# Nanobody mutations at the interface with methylmalonyl-CoA epimerase

The target is a bacterial methylmalonyl-CoA epimerase.

Target sequence: MVKKVDHIAIAVKDIEQATTFYKQLGLDVSAVEEVPDQKVRVAFIPIGETHIELVEPMSKDSPISAFLEKRGEGLHHICLETDQIDHTVEHLQEQGVRMIDKSPRTGSRQTRIAFVHPKANAGVLTELVEHPDDKQSH

Starting nanobody (both chains are numbered sequentially): EVQLVESGGGLVQTGGSLRLSCTASGSILNFIFMGWYRQVPGTQYELVAGIINPVGTSYEDSVKGRFTISRDNAKNTLYLQMNSLKPEDTGMYYCAGILTKNLDDSWGQGTQVTVSS

Predicted structure:
């Protein structure tokens, strides 16, 4: 069962310019972090139990530079949290949903993840995530 | 129209290593997703490792810690470094991706990996 939006990632040309709108709404914006492996800079904007990620390319050879060239600034992907990723993925496949992942796999920080093909959701790359529980698992 | 060509498959003994390469006819930065799939004859395709730009990399549980996906943007090449190979890793390995512009799938022709006991 999907519980909430985990995060929304937005590709931008300039994080400082893009944060202006969120600051005018009264939201907090994190310090800019570099992610050299992906050749991007990111800033996070927490909103309740979710957050917005602003993603800016570090260089011309970043895949975000290519994204900006081909699609412009805007939504890159959304991530939805489920507490039952195995059931969620199985159910989507039974309903004929195009999946990138036919079964969940290990993501970062011990998460379990699965990607939905963007053509299944109006051109939006959609990630499903199940966060690891603490030691209270049955 | 972007073409993907795999190479680097072959026969290797258990415990050995192989490095698969996937060269694109255009820039690999034009893919929102690229990954390696494998298929044992008579089975479904299994995503082994993937890069979703810029979200990061992910791996099938059975290969985590043994396989590493990477890319060389200047050479427009995606790699799969396969270490500590097991007979269960035997199969046809395909490079595939989803183009950012139109979200079409692109697949290579495959390269055979055979791991002997």
């Amino acid at each position: 069962m999907v519980k909430k939006v985990d995060h929304i990632a937005i590709a931008v040309k300039d994080i400082e310019q893009a944060t202006t709108f969120y600051k005018q709404l009264g939201l907090d914006v994190s310090a800019v972090e570099e992610v050299p492996d992906q050749k991007v800079r990111v800033a996070f904007i927490p909103i309740g139990e979710t957050h917005i990620e602003l993603v800016e390319p570090m260089s011309k050879d970043s895949p975000i530079s290519a994204f900006l060239e081909k699609r412009g600034e805007g939504l890159h992907h959304i991530c939805l949290e489920t507490d039952q990723i195995d059931h969620t993925v199985e159910h989507l496949q039974e309903q004929g949903v195009r999946m990138i992942d036919k079964s969940p796999r290990t993501g970062s920080r011990q998460t379990r993840i699965a990607f939905v093909h963007p053509k299944a959701n109006a051109g939006v790359l959609t990630e499903l995530v199940e966060h690891p529980d603490d030691k209270q698992s049955h | 129209e972007v073409q993907l060509v795999e190479s680097g498959g072959g026969l290797v003994q258990t415990g050995g290593s192989l490095r698969l390469s996937c060269t694109a006819s255009g820039s690999i930065l034009n893919f929102i997703f690229m990954g390696w799939y494998r298929q044992v004859p008579g089975t479904q395709y299994e995503l082994v490792a993937g890069i979703i730009n810029p979200v990061g990399t992910s791996y099938e549980d059975s290969v985590k810690g043994r396989f590493t996906i990477s890319r060389d943007n200047a050479k427009n090449t995606l790699y799969l470094q396969m270490n500590s190979l097991k007979p269960e890793d035997t199969g046809m390995y395909y490079c595939a991706g989803i183009l950012t512009k139109n979200l079409d799938d692109s697949w290579g022709q495959g390269t055979q990996v055979t791991v002997s006991s």

All structures and binding changes here are computed rather than measured, and reflect how a model judges each variant's interface.

## Contacts across the CDR loops

The first mutant changes L to F at position 29 in CDR1 and T to W at position 100 in CDR3. L29 rests against target D61, S62 and P63, while T100 contacts target F67 and R71 and hydrogen-bonds to the latter through its backbone. The pair is predicted to weaken binding, so the starting design remains the baseline. No reliable pose emerges, and although either aromatic ring might crowd the target, their effects cannot be separated.

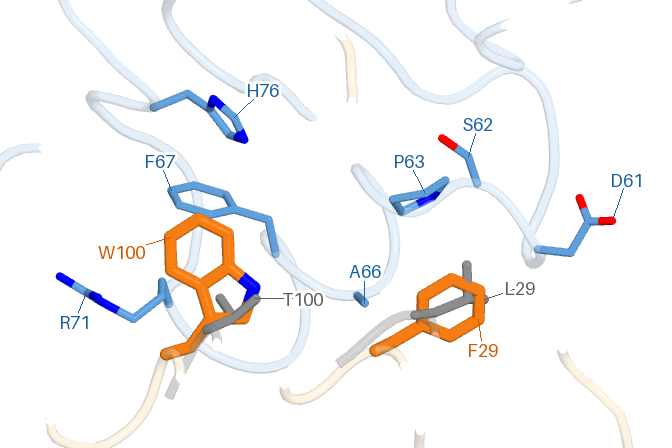
L to F at 29 and T to W at 100 near target P63, F67 and R71, with old side chains gray, new ones orange and target residues blue. Only one of the repeated predictions is pictured each time, with dashes for its possible hydrogen bonds; only those that persist from model to model count as bonds in the text.

In CDR2, I to H at position 52 replaces a side chain that lies against target F115. This mutant is less likely to bind, by the model, and is dropped. Its placement is uncertain, but a polar imidazole is plausibly a poor substitute for a hydrocarbon beside a phenyl ring.

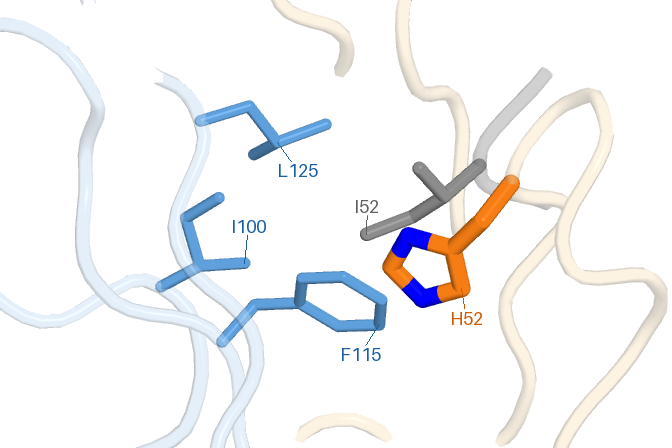
I to H at 52, with target I100, F115 and L125.

L to D at position 103 alters a CDR3 residue touching target P118, K119 and G123. Predicted affinity is essentially unchanged, and the baseline stays. The aspartate forms a salt bridge with target R71 but leaves G123, and binder T100 loses its packing against target R71. These gains and losses may cancel.

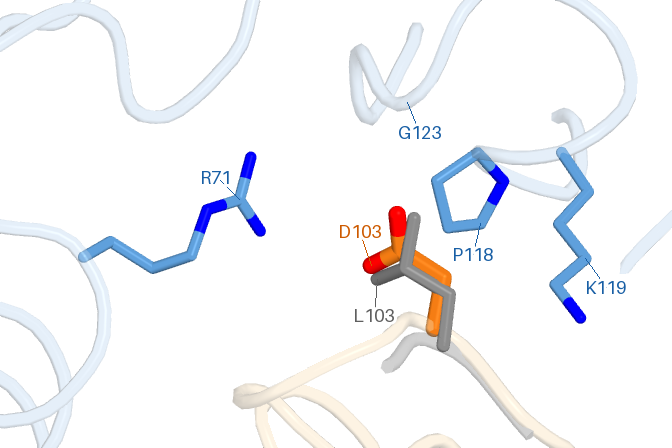
L to D at 103, with target R71, P118, K119 and G123.

Back in CDR2, N to S at position 53 shortens a residue that contacts target P63 and makes a backbone hydrogen bond to target H76. The modelled interface improves greatly, and this mutant becomes the baseline. Serine keeps both interactions and adds a hydrogen bond to the backbone of target Q38. Binder P54 now reaches target H77, and framework L47 meets target I100 and D101, suggesting that a smaller side chain lets the nanobody seat more closely.

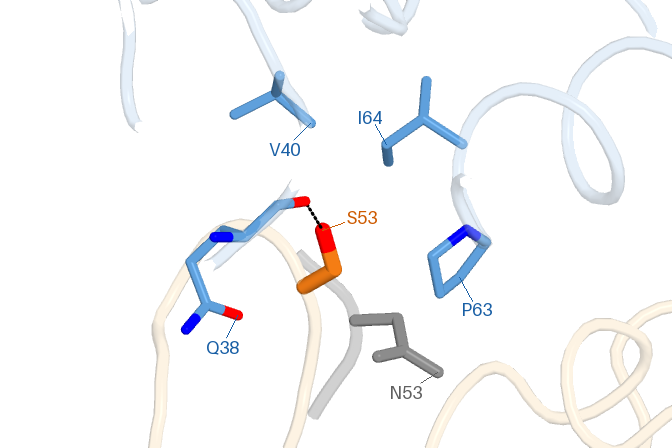
N to S at 53, with target Q38, V40, P63 and I64.

The next mutant combines Y to S at position 59 with D to T at position 105. Y59 shares a backbone-to-backbone hydrogen bond with target T106, and D105 has a salt bridge to target R98 and a hydrogen bond to target H117. Predicted affinity is much lower, and both mutations are discarded. The model cannot place the complex with confidence. Threonine lacks the charge to pair with R98, though losing the tyrosine could also disturb the nanobody's own structure.

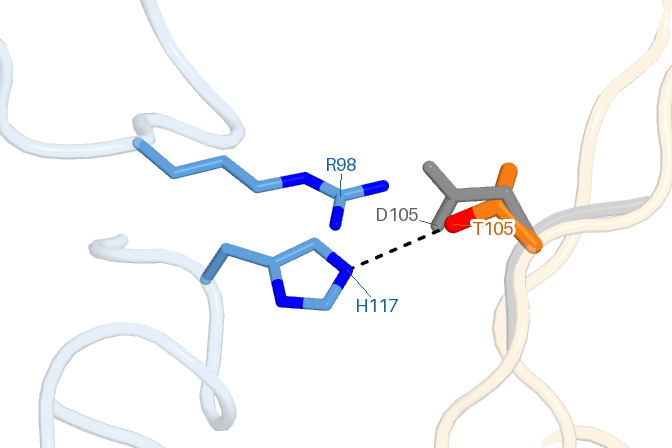
D to T at 105, with target R98 and H117.

## CDR2 and its flanking loops

V to T at position 55, S to G at position 58 and L to I at position 103 come together. Binder V55 touches target F115, S58 hydrogen-bonds to target R105 and contacts I113, and L103 lies along target P118, K119 and G123. The mutant ranks far worse and is not kept. T55 still meets F115, but G58 only grazes R105 and I103 loses G123. Binder L47 also parts from target I100 and D101, and binder T100 packs less against target R71. The cost may be spread over this thinner interface.

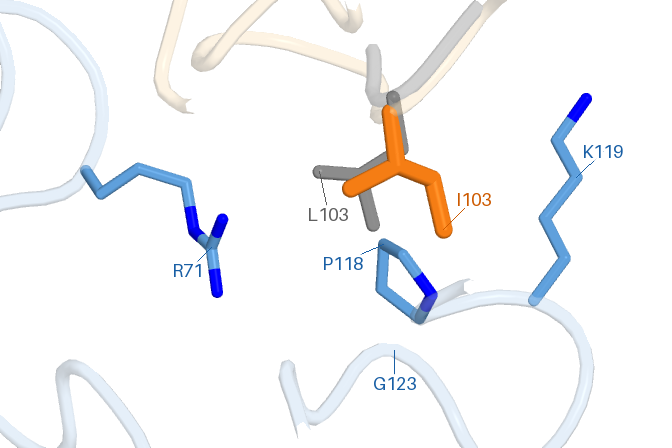
L to I at 103, with target R71, P118, K119 and G123.

P to R at position 54 replaces a compact ring nestled among target V40, V55 and H77. Binding is predicted to weaken sharply, leaving the baseline in place. Without a dependable pose the cause is uncertain. A long, charged side chain probably fits this largely nonpolar site badly, and the loop may also miss proline's rigidity.

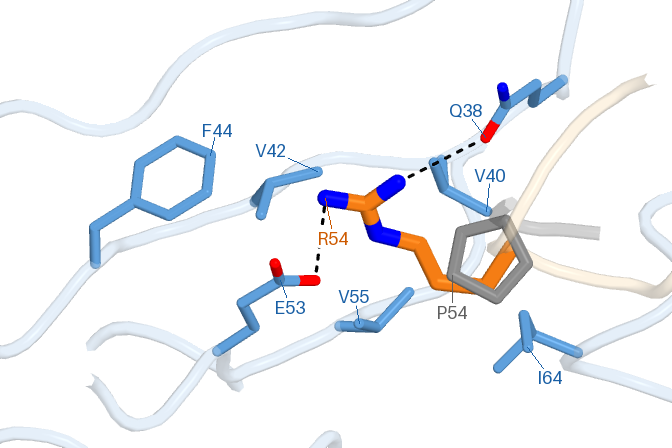
P to R at 54, with target Q38, V40, V55 and I64.

Another mutant carries N to D at position 30, S to A at position 53 and S to Y at position 58. N30 only brushes target A66 and K70, S53 engages target Q38, P63 and H76, and S58 engages target R105 and I113. The combination is predicted to strengthen binding and becomes the baseline. D30 remains peripheral, and A53 gives up its hydrogen bonds while touching target P63 and I64. Y58 spreads over target R105, I113 and F115. Binder L47 gains a backbone hydrogen bond to R105 but leaves target D101, and binder Y59 loses its bond to target T106. The broad aromatic contact is a plausible contributor, although no mutation is isolated.

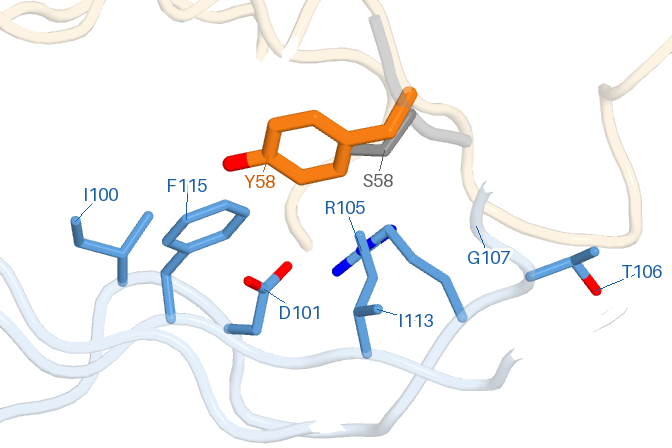
S to Y at 58, with target R105, I113 and F115.

A to S at position 53 is then paired with K to E at position 101 and N to T at position 102. A53 contacts target P63 and I64, K101 leans on target K70, and N102 skims target K119. The mutant ranks about the same, so the baseline is retained. S53 regains the backbone bond to H76 but not the bond to Q38, and the CDR3 contacts persist despite the charge reversal. Small size therefore seems to matter more at 53 than a hydroxyl does.

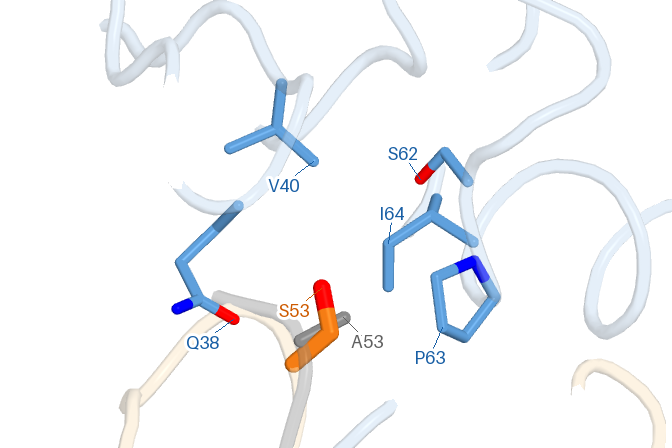
A to S at 53, with target Q38, P63 and I64.

D to T at position 30 and Y to V at position 58 alter a marginal contact with target A66 and K70 and a broad one with target R105, I113 and F115. The mutant is about as likely to bind, by the model, and is not adopted. T30 stays marginal, V58 touches only R105, and binder I52 loses target L125. The contacts do not explain this tolerance, but it shows that a ring at 58 is not essential here.

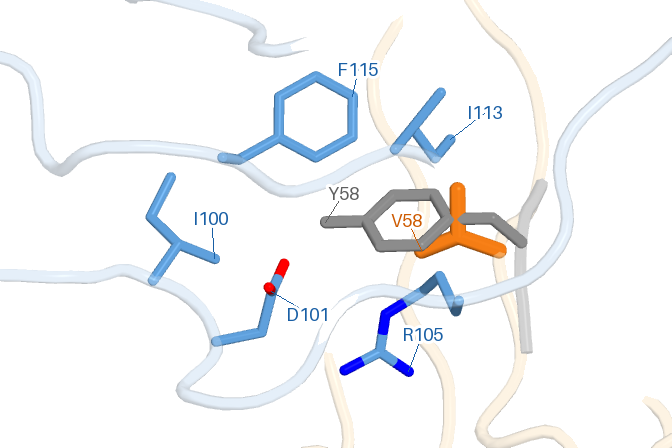
Y to V at 58, with target R105, I113 and F115.

The next mutations are A to N at position 53, beside target P63 and I64, and T to I at position 100, beside target F67, K70 and R71. The modelled interface deteriorates markedly, and neither is carried forward. Binder I100 keeps its contacts and adds target A66, while N53 meets P63 and H76 but not I64. Binder I52, P54 and R71 lose target L125, V55 and P63, respectively. Asparagine may push CDR2 outward, consistent with the earlier single mutation at 53, but the isoleucine could share the cost.

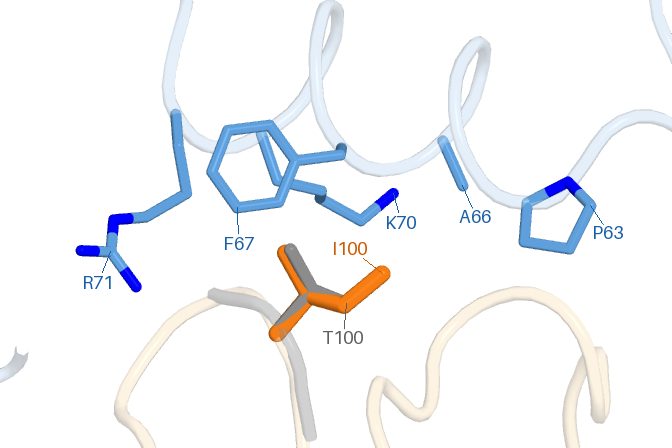
T to I at 100, with target A66, F67, K70 and R71.

I to T at position 32 accompanies A to S at position 53 and G to L at position 56. I32 sits against target F67, H76 and L125, A53 against target P63 and I64, and G56 just reaches target Q38. This mutant is much less likely to bind, by the model, and the baseline holds. No trustworthy pose is available. Because serine at 53 is tolerated in other mutants, the likelier causes are lost hydrophobic bulk at 32 or strain from replacing the loop's glycine.

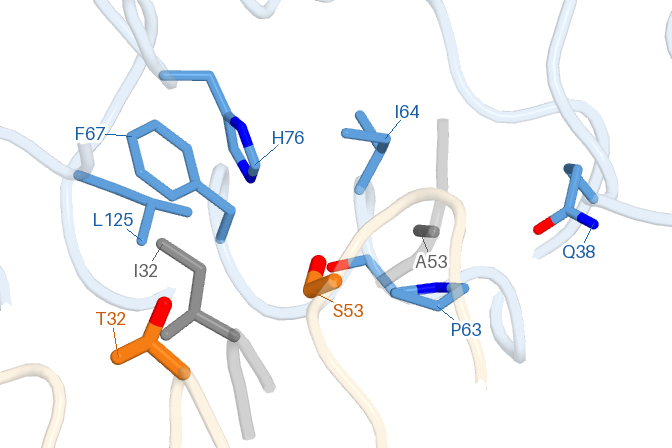
I to T at 32 and A to S at 53, with target P63, F67, H76 and L125.

## The surface around target R105 and F115

V to I at position 55 and Y to W at position 58 enlarge residues that both touch target F115, with Y58 also covering target R105 and I113. Predicted affinity is higher, making this the new baseline. I55 extends to target H77, and W58 keeps the tyrosine's partners while contacting and hydrogen-bonding to target D101. Binder D30 gains a salt bridge to target K70 and binder P54 touches target V40, although binder L47 no longer packs against R105. Both larger side chains may fill the interface more completely.

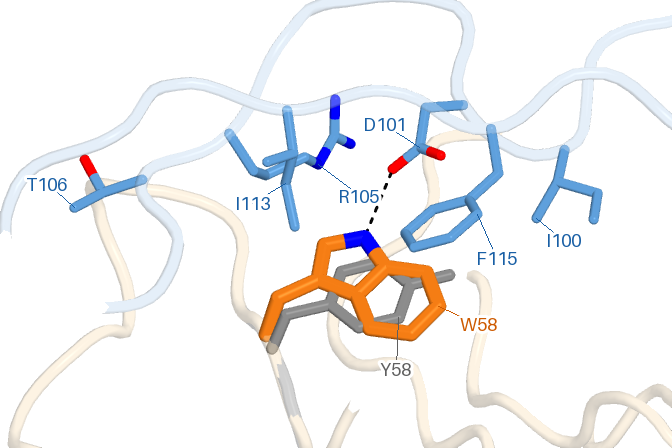
Y to W at 58, with target D101, R105, I113 and F115.

W to S at position 58 removes the indole spanning target D101, R105, I113 and F115. The mutant ranks far worse and is set aside. Serine hydrogen-bonds to R105 and touches I113, but D101 and F115 are out of reach, and binder L47 loses its backbone bond to R105. This isolated mutation suggests that serine's polar bonds cannot replace tryptophan's broad coverage.

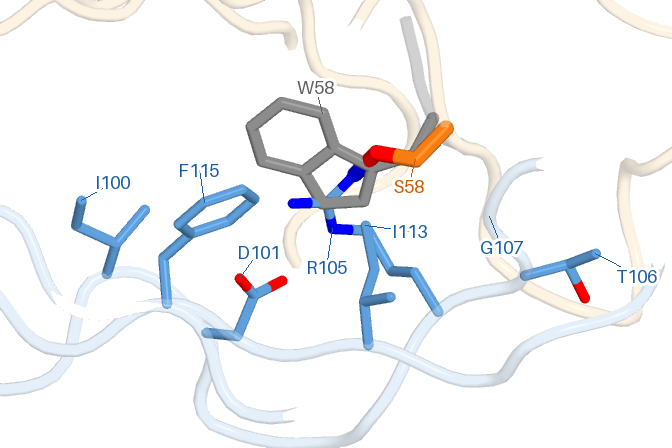
W to S at 58, with target D101, R105, I113 and F115.

P to G at position 54 joins W to R at position 58. The proline contacts target V40, V55 and H77, and the tryptophan covers target D101, R105, I113 and F115. Together they are predicted to weaken binding, so the baseline stands. G54 makes only faint contact with target Q38, P63 and I64, and R58 retains just F115. Neighbouring contacts rearrange, with binder I52 leaving target L125 and binder I55 replacing I32 against target H76. An emptied site at 54 and a positive charge near R105 could both contribute.

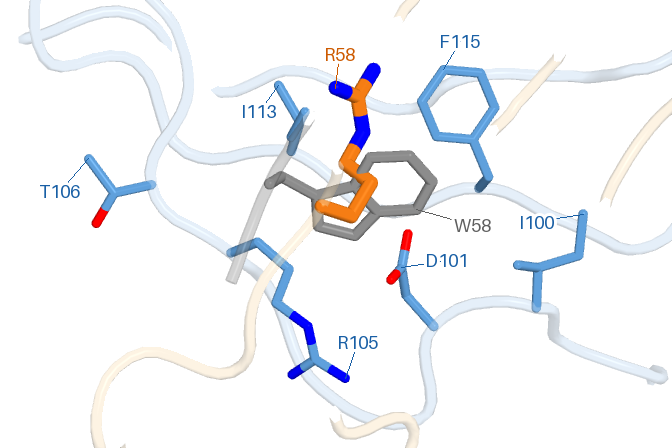
P to G at 54 and W to R at 58, with target D101, R105, I113 and F115.

## What the predictions favor

The best design carries N to D at 30, N to A at 53, V to I at 55 and S to W at 58. It ranks far better than the start, and its interface is modelled with confidence.

Final sequence: EVQLVESGGGLVQTGGSLRLSCTASGSILDFIFMGWYRQVPGTQYELVAGIIAPIGTWYEDSVKGRFTISRDNAKNTLYLQMNSLKPEDTGMYYCAGILTKNLDDSWGQGTQVTVSS

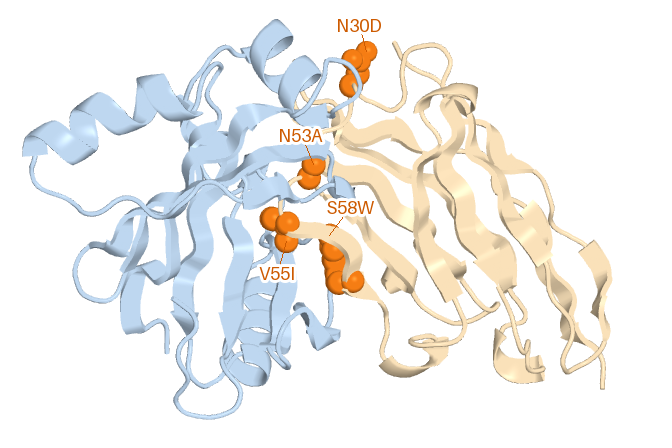
The final complex, with the target pale blue, the nanobody pale orange and side chains that differ from the start as orange spheres.

The clearest predicted preferences lie in CDR2. They favor isoleucine at 52 against target F115 and L125, a small alanine or serine at 53 beside target P63, and proline at 54 among target V40, V55 and H77. Tryptophan is favored at 58, together with isoleucine at 55. Histidine at 52, asparagine at 53, arginine at 54 and serine in place of the tryptophan are best avoided.

Evidence elsewhere comes mostly from combined mutations. It favors keeping binder I32 on the patch formed by target F67, H76 and L125, binder D105 paired with target R98, and the original G56 and Y59, while avoiding the combination of aromatic rings at 29 and 100. Binder positions 30 and 101 to 103 appear more permissive, accepting some polar or acidic replacements with little predicted change.